# Substitutions in a minibinder against a halobacterial output domain protein

The target was the Halobacterial output domain-containing protein from Halobacteria.

Target sequence: MTEDIPQPAPEPYEPGNEVRIYIADDDPDSQHHDTRAVVVDRFKDSLGEETGRTLDAYSYRLKDASTNELLHVQFRHPDLAPFEDE

Starting binder sequence: NEEERELKELKKEVKELKKRLAAEAKELVKELREKAKKSKEGARLLEEGQDLAVPMYKNFDRAIYGEGLSLEQRKQSVMAALMNFAEMKAIAAQ

The two are predicted to dock like this:
């Protein structure tokens, strides 16, 4: 059986939520793939209206959960999955 | 200084480009919605097009608002956004 790929949450994340960054190897920010992070800020723009998918509107400023340092780039909702202990 | 001036000019140009291509991408999504009404393949193409709009925006925003990026890195992000848009056009043409 194929291992399930983590899926984005069905609702926007909130500040304080823990997430896991799940992005492709060819992403310019792929060095952050599989990083456990905490949401610091949430931003919304018009992309959700333009695509018709509400969650596409959301971007997030994150900090590394281990180092507590802010990441230099923001991430879109599809880049993130809920963190699960284990 | 000269690098700061070039950066401000790049950001201004990229903001205009993003605005124009976002409007074109919106039209492509509308075309894909019509295809989605007609078939399962059309619905799959719509999803693929919507999925491409996300990195297109991310790449434009990285070029404009990214922190600590060189002028070259910002230009590479613009090129990536243009490739995302080109892929959306190819999807819509199917």
């Amino acid at each position: 059986m194929t291992e399930d790929i983590p899926q984005p949450a069905p609702e926007p994340y909130e500040p304080g939520n823990e997430v896991r960054i799940y992005i492709a190897d060819d992403d310019p920010d792929s060095q952050h793939h599989d990083t456990r992070a905490v949401v610091v800020d949430r931003f919304k723009d018009s992309l959700g209206e333009e695509t018709g998918r509400t969650l596409d509107a959301y971007s997030y400023r994150l900090k590394d959960a281990s180092t507590n340092e802010l990441l230099h780039v923001q991430f879109r909702h599809p880049d993130l999955a809920p963190f699960e202990d284990e | 200084n000269e690098e700061e001036r070039e950066l401000k000019e790049l950001k201004k140009e990229v903001k205009e480009l993003k605005k124009r291509l976002a409007a074109e991408a919106k039209e492509l999504v509308k075309e894909l919605r019509e295809k989605a009404k007609k078939s399962k393949e059309g619905a799959r193409l719509l999803e693929e097009g919507q999925d491409l709009a996300v990195p297109m925006y991310k790449n434009f925003d990285r070029a404009i608002y990214g922190e600590g990026l060189s002028l070259e890195q910002r230009k590479q992000s613009v090129m990536a956004a243009l490739m995302n848009f080109a892929e959306m056009k190819a999807i819509a043409a199917q």

All structures and effects on binding were computed predictions, not measurements.

## Trial 1: Q50R/Y57W

Q50R/Y57W was predicted to bind better than the start and became the parent sequence. On the binder's second helix, W57 kept the tyrosine's contacts with target L47 and R76, and lay against target E50 instead of hydrogen-bonding to it. Binder R50 preserved the glutamine's contacts with target T51 and R53, despite the latter's like charge. The broader ring may have covered the surface better, but neither substitution was tested alone.

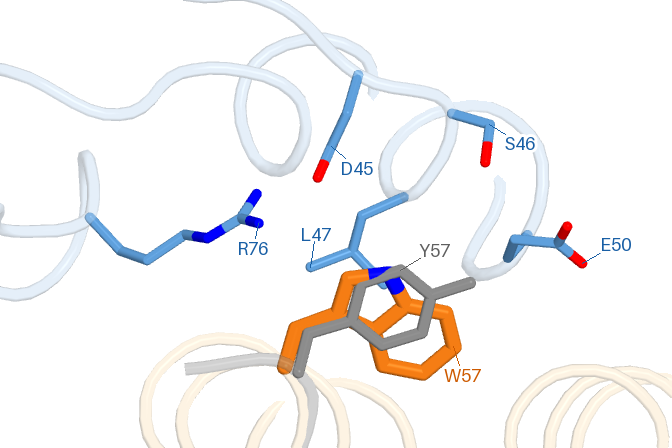
Y57W near target L47, E50 and R76, with the old side chain gray, the new one orange and target residues blue. Only one of the repeated predictions is pictured each time, with dashes for its possible hydrogen bonds; the description keeps to bonds found in a majority of the models.

## Trial 2: L10F/A53L/N59Y

The calculation favored L10F/A53L/N59Y, which was carried forward. Where alanine had only grazed the target, L53 rested against target E50 and T51, plausibly filling spare room. Y59 turned a marginal contact into packing against target P28 and added a hydrogen bond to target D27. Binder loop residue E67 also gained contacts with target H72, while F10 stayed outside the interface.

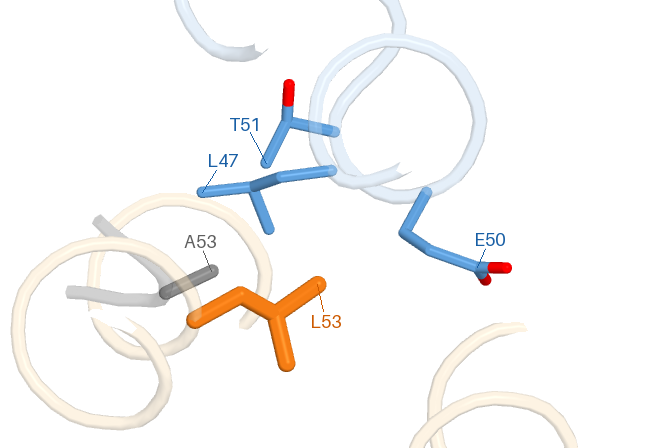
A53L beside target L47, E50 and T51.

## Trial 3: R5K/K19E/F85H

R5K/K19E/F85H was predicted to be harmless but no help, so the parent sequence stood. These positions, on the binder's first and third helices, had no lasting target contact before or after.

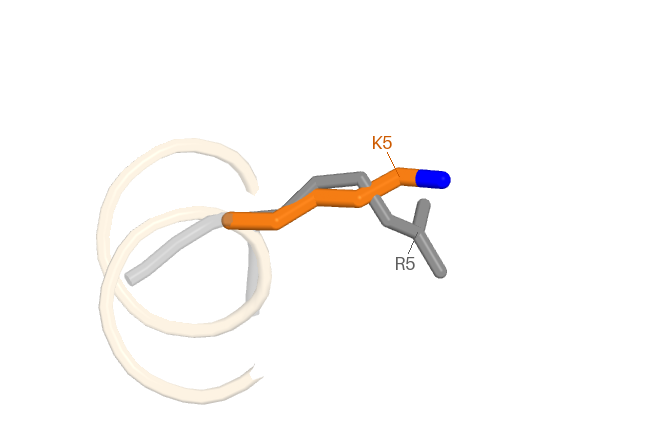
R5K, with the old binder laid onto the new pose and no target residue near enough to draw.

## Trial 4: K18Y/Y59L/E67S

K18Y/Y59L/E67S was a poorer predicted binder and was dropped. L59, lacking a hydroxyl, lost the hydrogen bond to target D27 and most contact with P28. S67 retained only the link between its backbone and that of target H72. Binder Y18 merely brushed target D45, apparently too little to compensate.

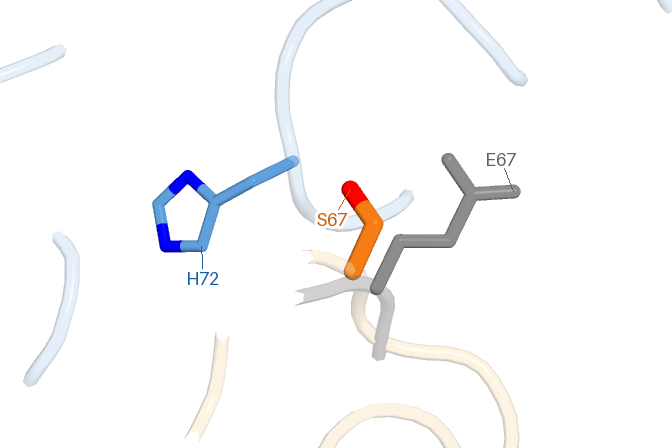
E67S next to target H72.

## Trial 5: R50G/L53M/R62A/E67D

R50G/L53M/R62A/E67D was predicted to bind far worse. The variant could not be placed reliably, leaving only the old contacts as clues. Binder R50 and L53 had leaned on target T51, and R62 had formed a salt bridge with target D29. Alanine cannot make that bridge, and glycine may also have loosened the helix.

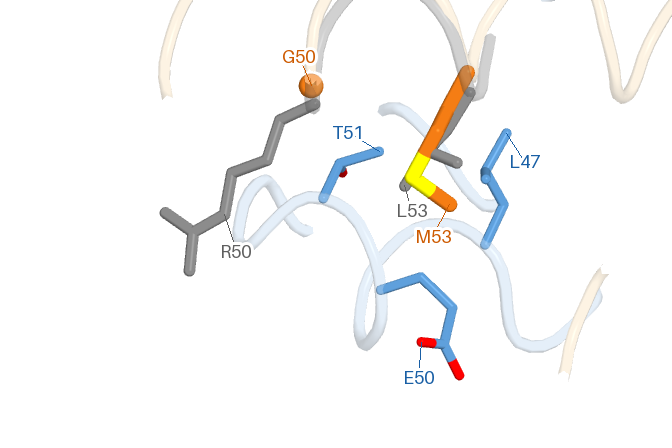
L53M and R50G laid onto the parent's pose, near target L47, E50 and T51.

## Trial 6: K26V/E47W/R50T/L53N

The calculation strongly disfavored K26V/E47W/R50T/L53N and gave no trustworthy complex. Valine removed the charge that had paired binder K26 with target E50. Short, polar side chains at binder positions 50 and 53 may also have covered target T51 poorly.

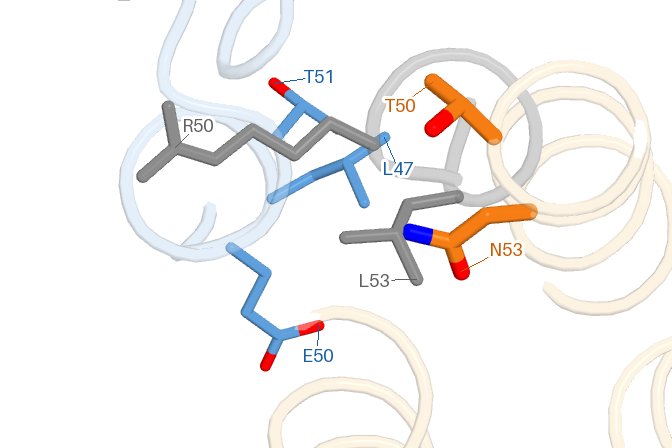
L53N and R50T with target L47, E50 and T51.

## Trial 7: D51G/Y59E/E67D

D51G/Y59E/E67D was expected to reduce affinity sharply, and its binding geometry was uncertain. Glycine removed the carboxylate that had bridged to target R53. Glutamate put a negative charge where tyrosine had hydrogen-bonded to target D27, a likely source of repulsion.

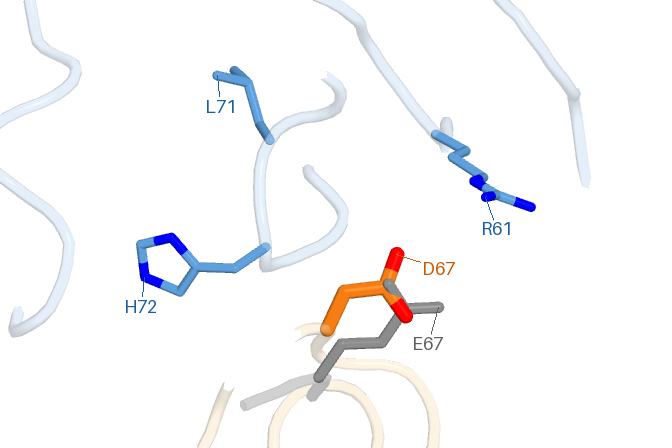
E67D near target R61, L71 and H72.

## Trial 8: D51Q/W57Y/E67L

D51Q/W57Y/E67L was predicted to be harmful. Neutral Q51 lost the salt bridge to target R53, and Y57 touched target D45 and L47 rather than L47 and E50. L67 kept the backbone bond to target H72 and reached L70, which seemingly did not offset those losses.

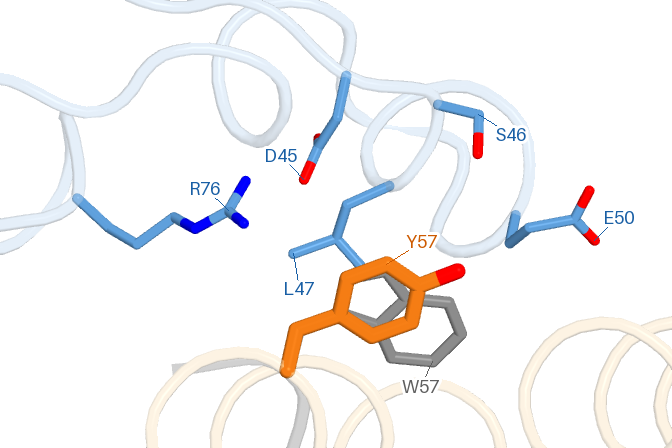
W57Y among target D45, L47, E50 and R76.

## Trial 9: R5E/R50Q/D51K/L53F

R5E/R50Q/D51K/L53F was predicted to bind worse. Although F53 spanned target L47, E50 and T51, reversing the charge at binder position 51 broke the salt bridge to target R53. The binder's loop also lost its hydrogen bonds to target H72. These polar losses may have outweighed the added packing.

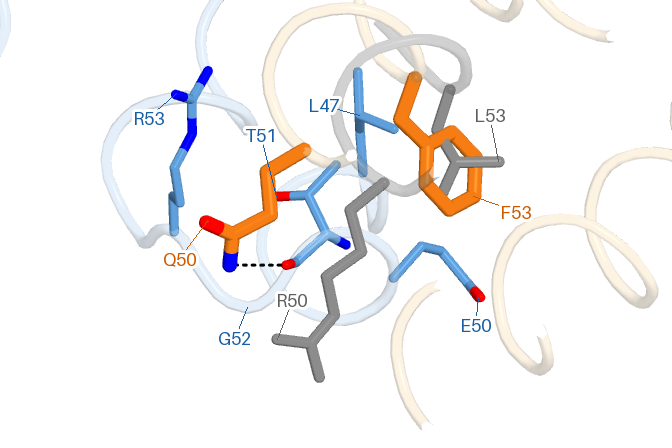
L53F and R50Q beside target L47, E50, T51 and R53.

## Trial 10: K26H/R50D/K58R

The calculation disfavored K26H/R50D/K58R. R58 kept the lysine's salt bridges to target D27 and D79 and added one to D29. However, H26 traded a salt bridge with target E50 for a hydrogen bond, and binder L53 and W57 both lost their packing against that glutamate. D50 still touched target T51. An extra charge pair thus did not guarantee a better prediction.

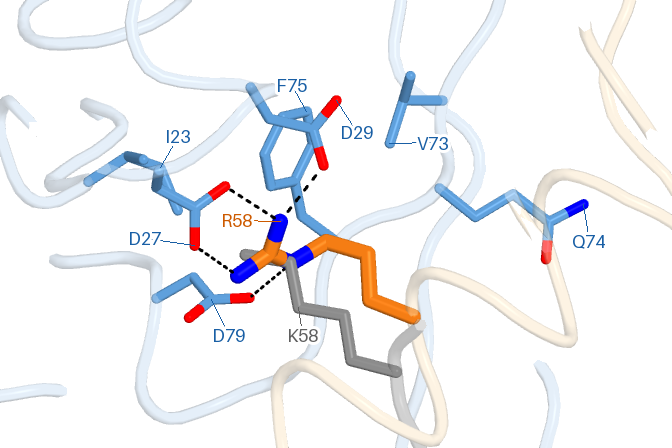
K58R surrounded by target D27, D29, V73, F75 and D79.

## Trial 11: Q76F/F85H

Q76F/F85H was predicted to bind about as well as the parent sequence and was not kept. F76 reached from the binder's third helix to target P28, but binder R62 lost its contact with that proline, perhaps an even exchange. H85 stayed clear of the target.

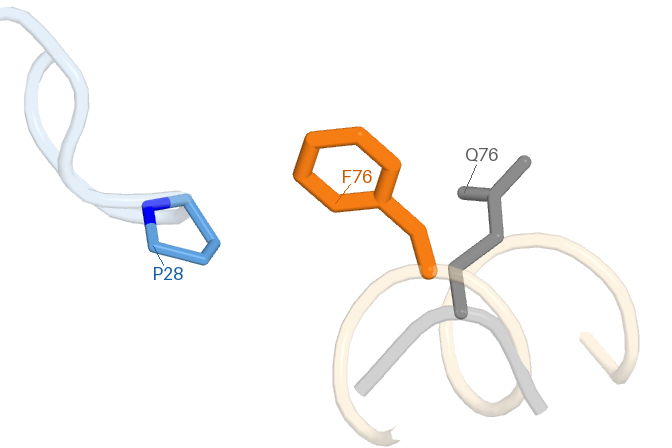
Q76F beside target P28.

## Trial 12: E47D/D51E/L53K/Y59W

E47D/D51E/L53K/Y59W was a much poorer predicted binder, with no dependable docked arrangement. Lysine brought a charge where leucine had lain against target E50 and T51, while tryptophan was bulkier than the tyrosine at target D27 and lacked its hydroxyl. Either could have mattered, as could the altered lengths of the acids near target R53.

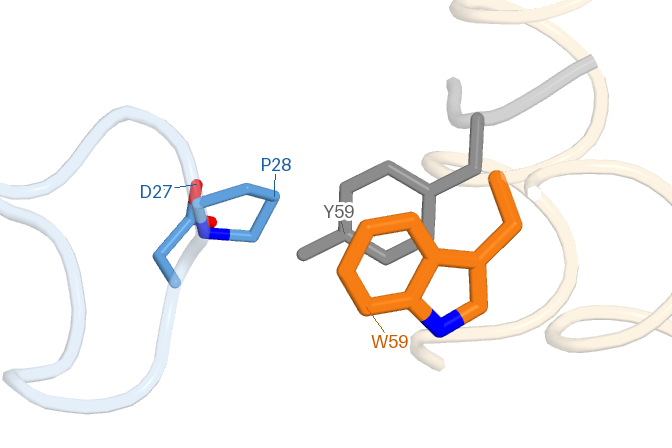
Y59W near target D27 and P28.

## Trial 13: E31K/D61N/M79R/F85H

E31K/D61N/M79R/F85H was expected to enhance affinity and became the new parent sequence. Binder D61 had bridged to target R76 but also sat near the negative target D45, whereas N61 made no persistent contact. Relief of that repulsion may have been worth more than the bridge. The other substitutions lay outside the interface, although K31 and R79 added positive charge that might suit this acidic target.

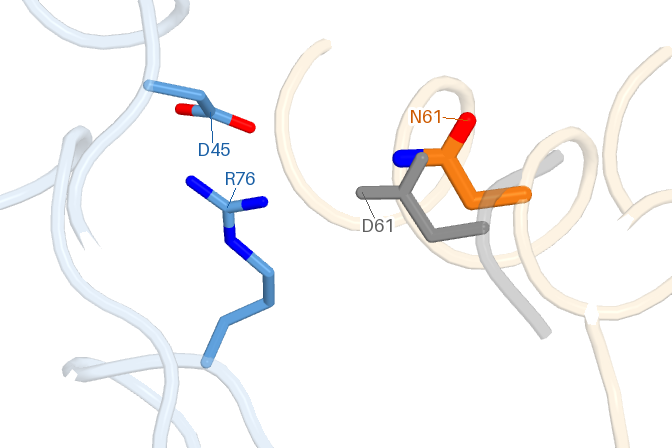
D61N with target D45 and R76.

## Trial 14: R50Q/W57H

R50Q/W57H was predicted to be very harmful. Q50 still hydrogen-bonded to the backbone of target T51 but no longer packed against T51 or R53. The smaller H57 kept target L47 and lost E50, and the salt bridge from binder E47 to target R53 disappeared. Together with the first trial, this suggested that arginine and tryptophan, as a pair, covered this patch better.

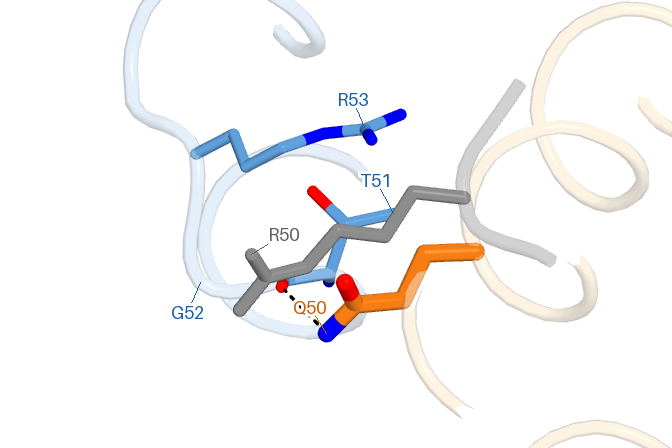
R50Q alongside target T51, G52 and R53.

## Trial 15: L53K/W57R/Y59K

L53K/W57R/Y59K was heavily disfavored by the calculation, and no credible complex emerged. The old side chains had covered target L47, E50, T51 and P28. Positive charges probably could not replace that packing, even on an acidic protein.

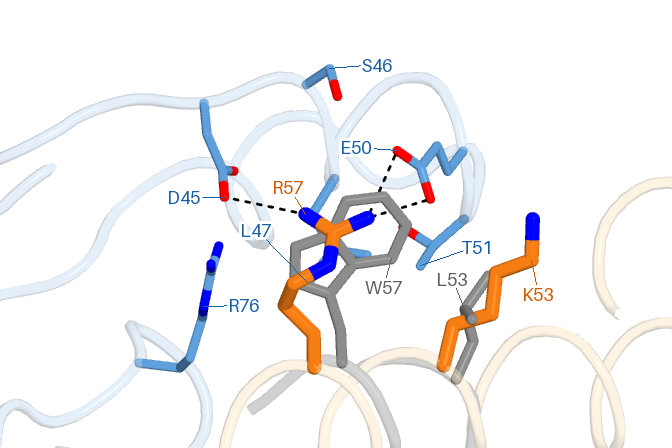
W57R and L53K near target L47, E50, T51 and R76.

## Trial 16: V54K/E67T

V54K/E67T was expected to reduce affinity greatly. Binder V54 had nestled among target L47, D56, R76 and P78. Lysine lost the D56 contact but gained a salt bridge to target D79, and T67 engaged target H72. The contacts did not explain so large a drop, though confining a charge beside target R76 may have been costly.

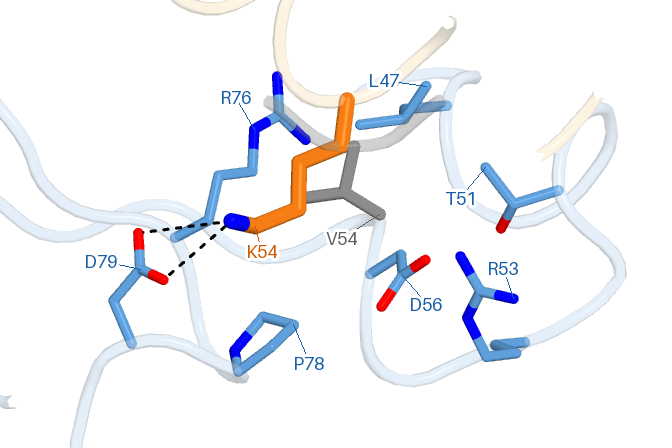
V54K among target L47, D56, R76, P78 and D79.

## The final design and what the predictions favored

The best design came from trial 13 and was predicted to bind far better than the start. It carried L10F/E31K/Q50R/A53L/Y57W/N59Y/D61N/M79R/F85H.

Final binder sequence: NEEERELKEFKKEVKELKKRLAAEAKELVKKLREKAKKSKEGARLLEEGRDLLVPMWKYFNRAIYGEGLSLEQRKQSVRAALMNHAEMKAIAAQ

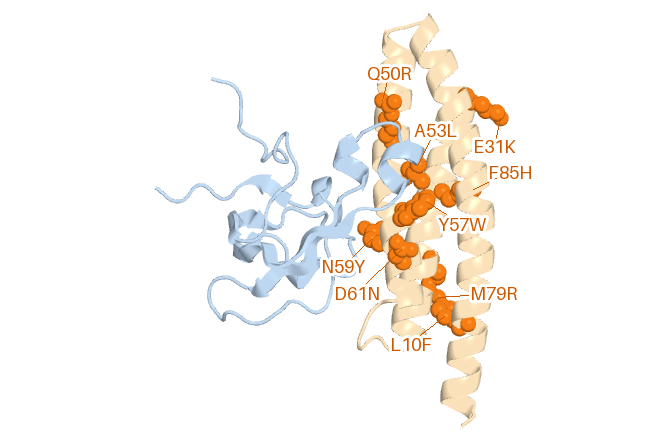
The final complex, with the target pale blue, the binder pale orange and side chains that differ from the start as orange spheres.

The binder's second helix carried the interface. Because substitutions always came in groups, the preferences at individual positions remained inferences.

At the center, the predictions favored hydrophobic side chains around target L47: leucine at binder position 53, compact valine at 54 and broad tryptophan at 57. On either side, they favored a long arginine at 50 against target T51 and a tyrosine at 59 against target D27 and P28.

Around this packing, the favored designs matched charges locally. Binder E47 and D51 paired with target R53, binder K58 with target D27 and D79, and binder R62 with target D29. A neutral residue appeared preferable at binder position 61, near target D45.

The predictions argued against charges at binder positions 53, 54, 57 and 59, smaller rings at 57, and loss of the acid at 51, even when the variant gained a contact elsewhere.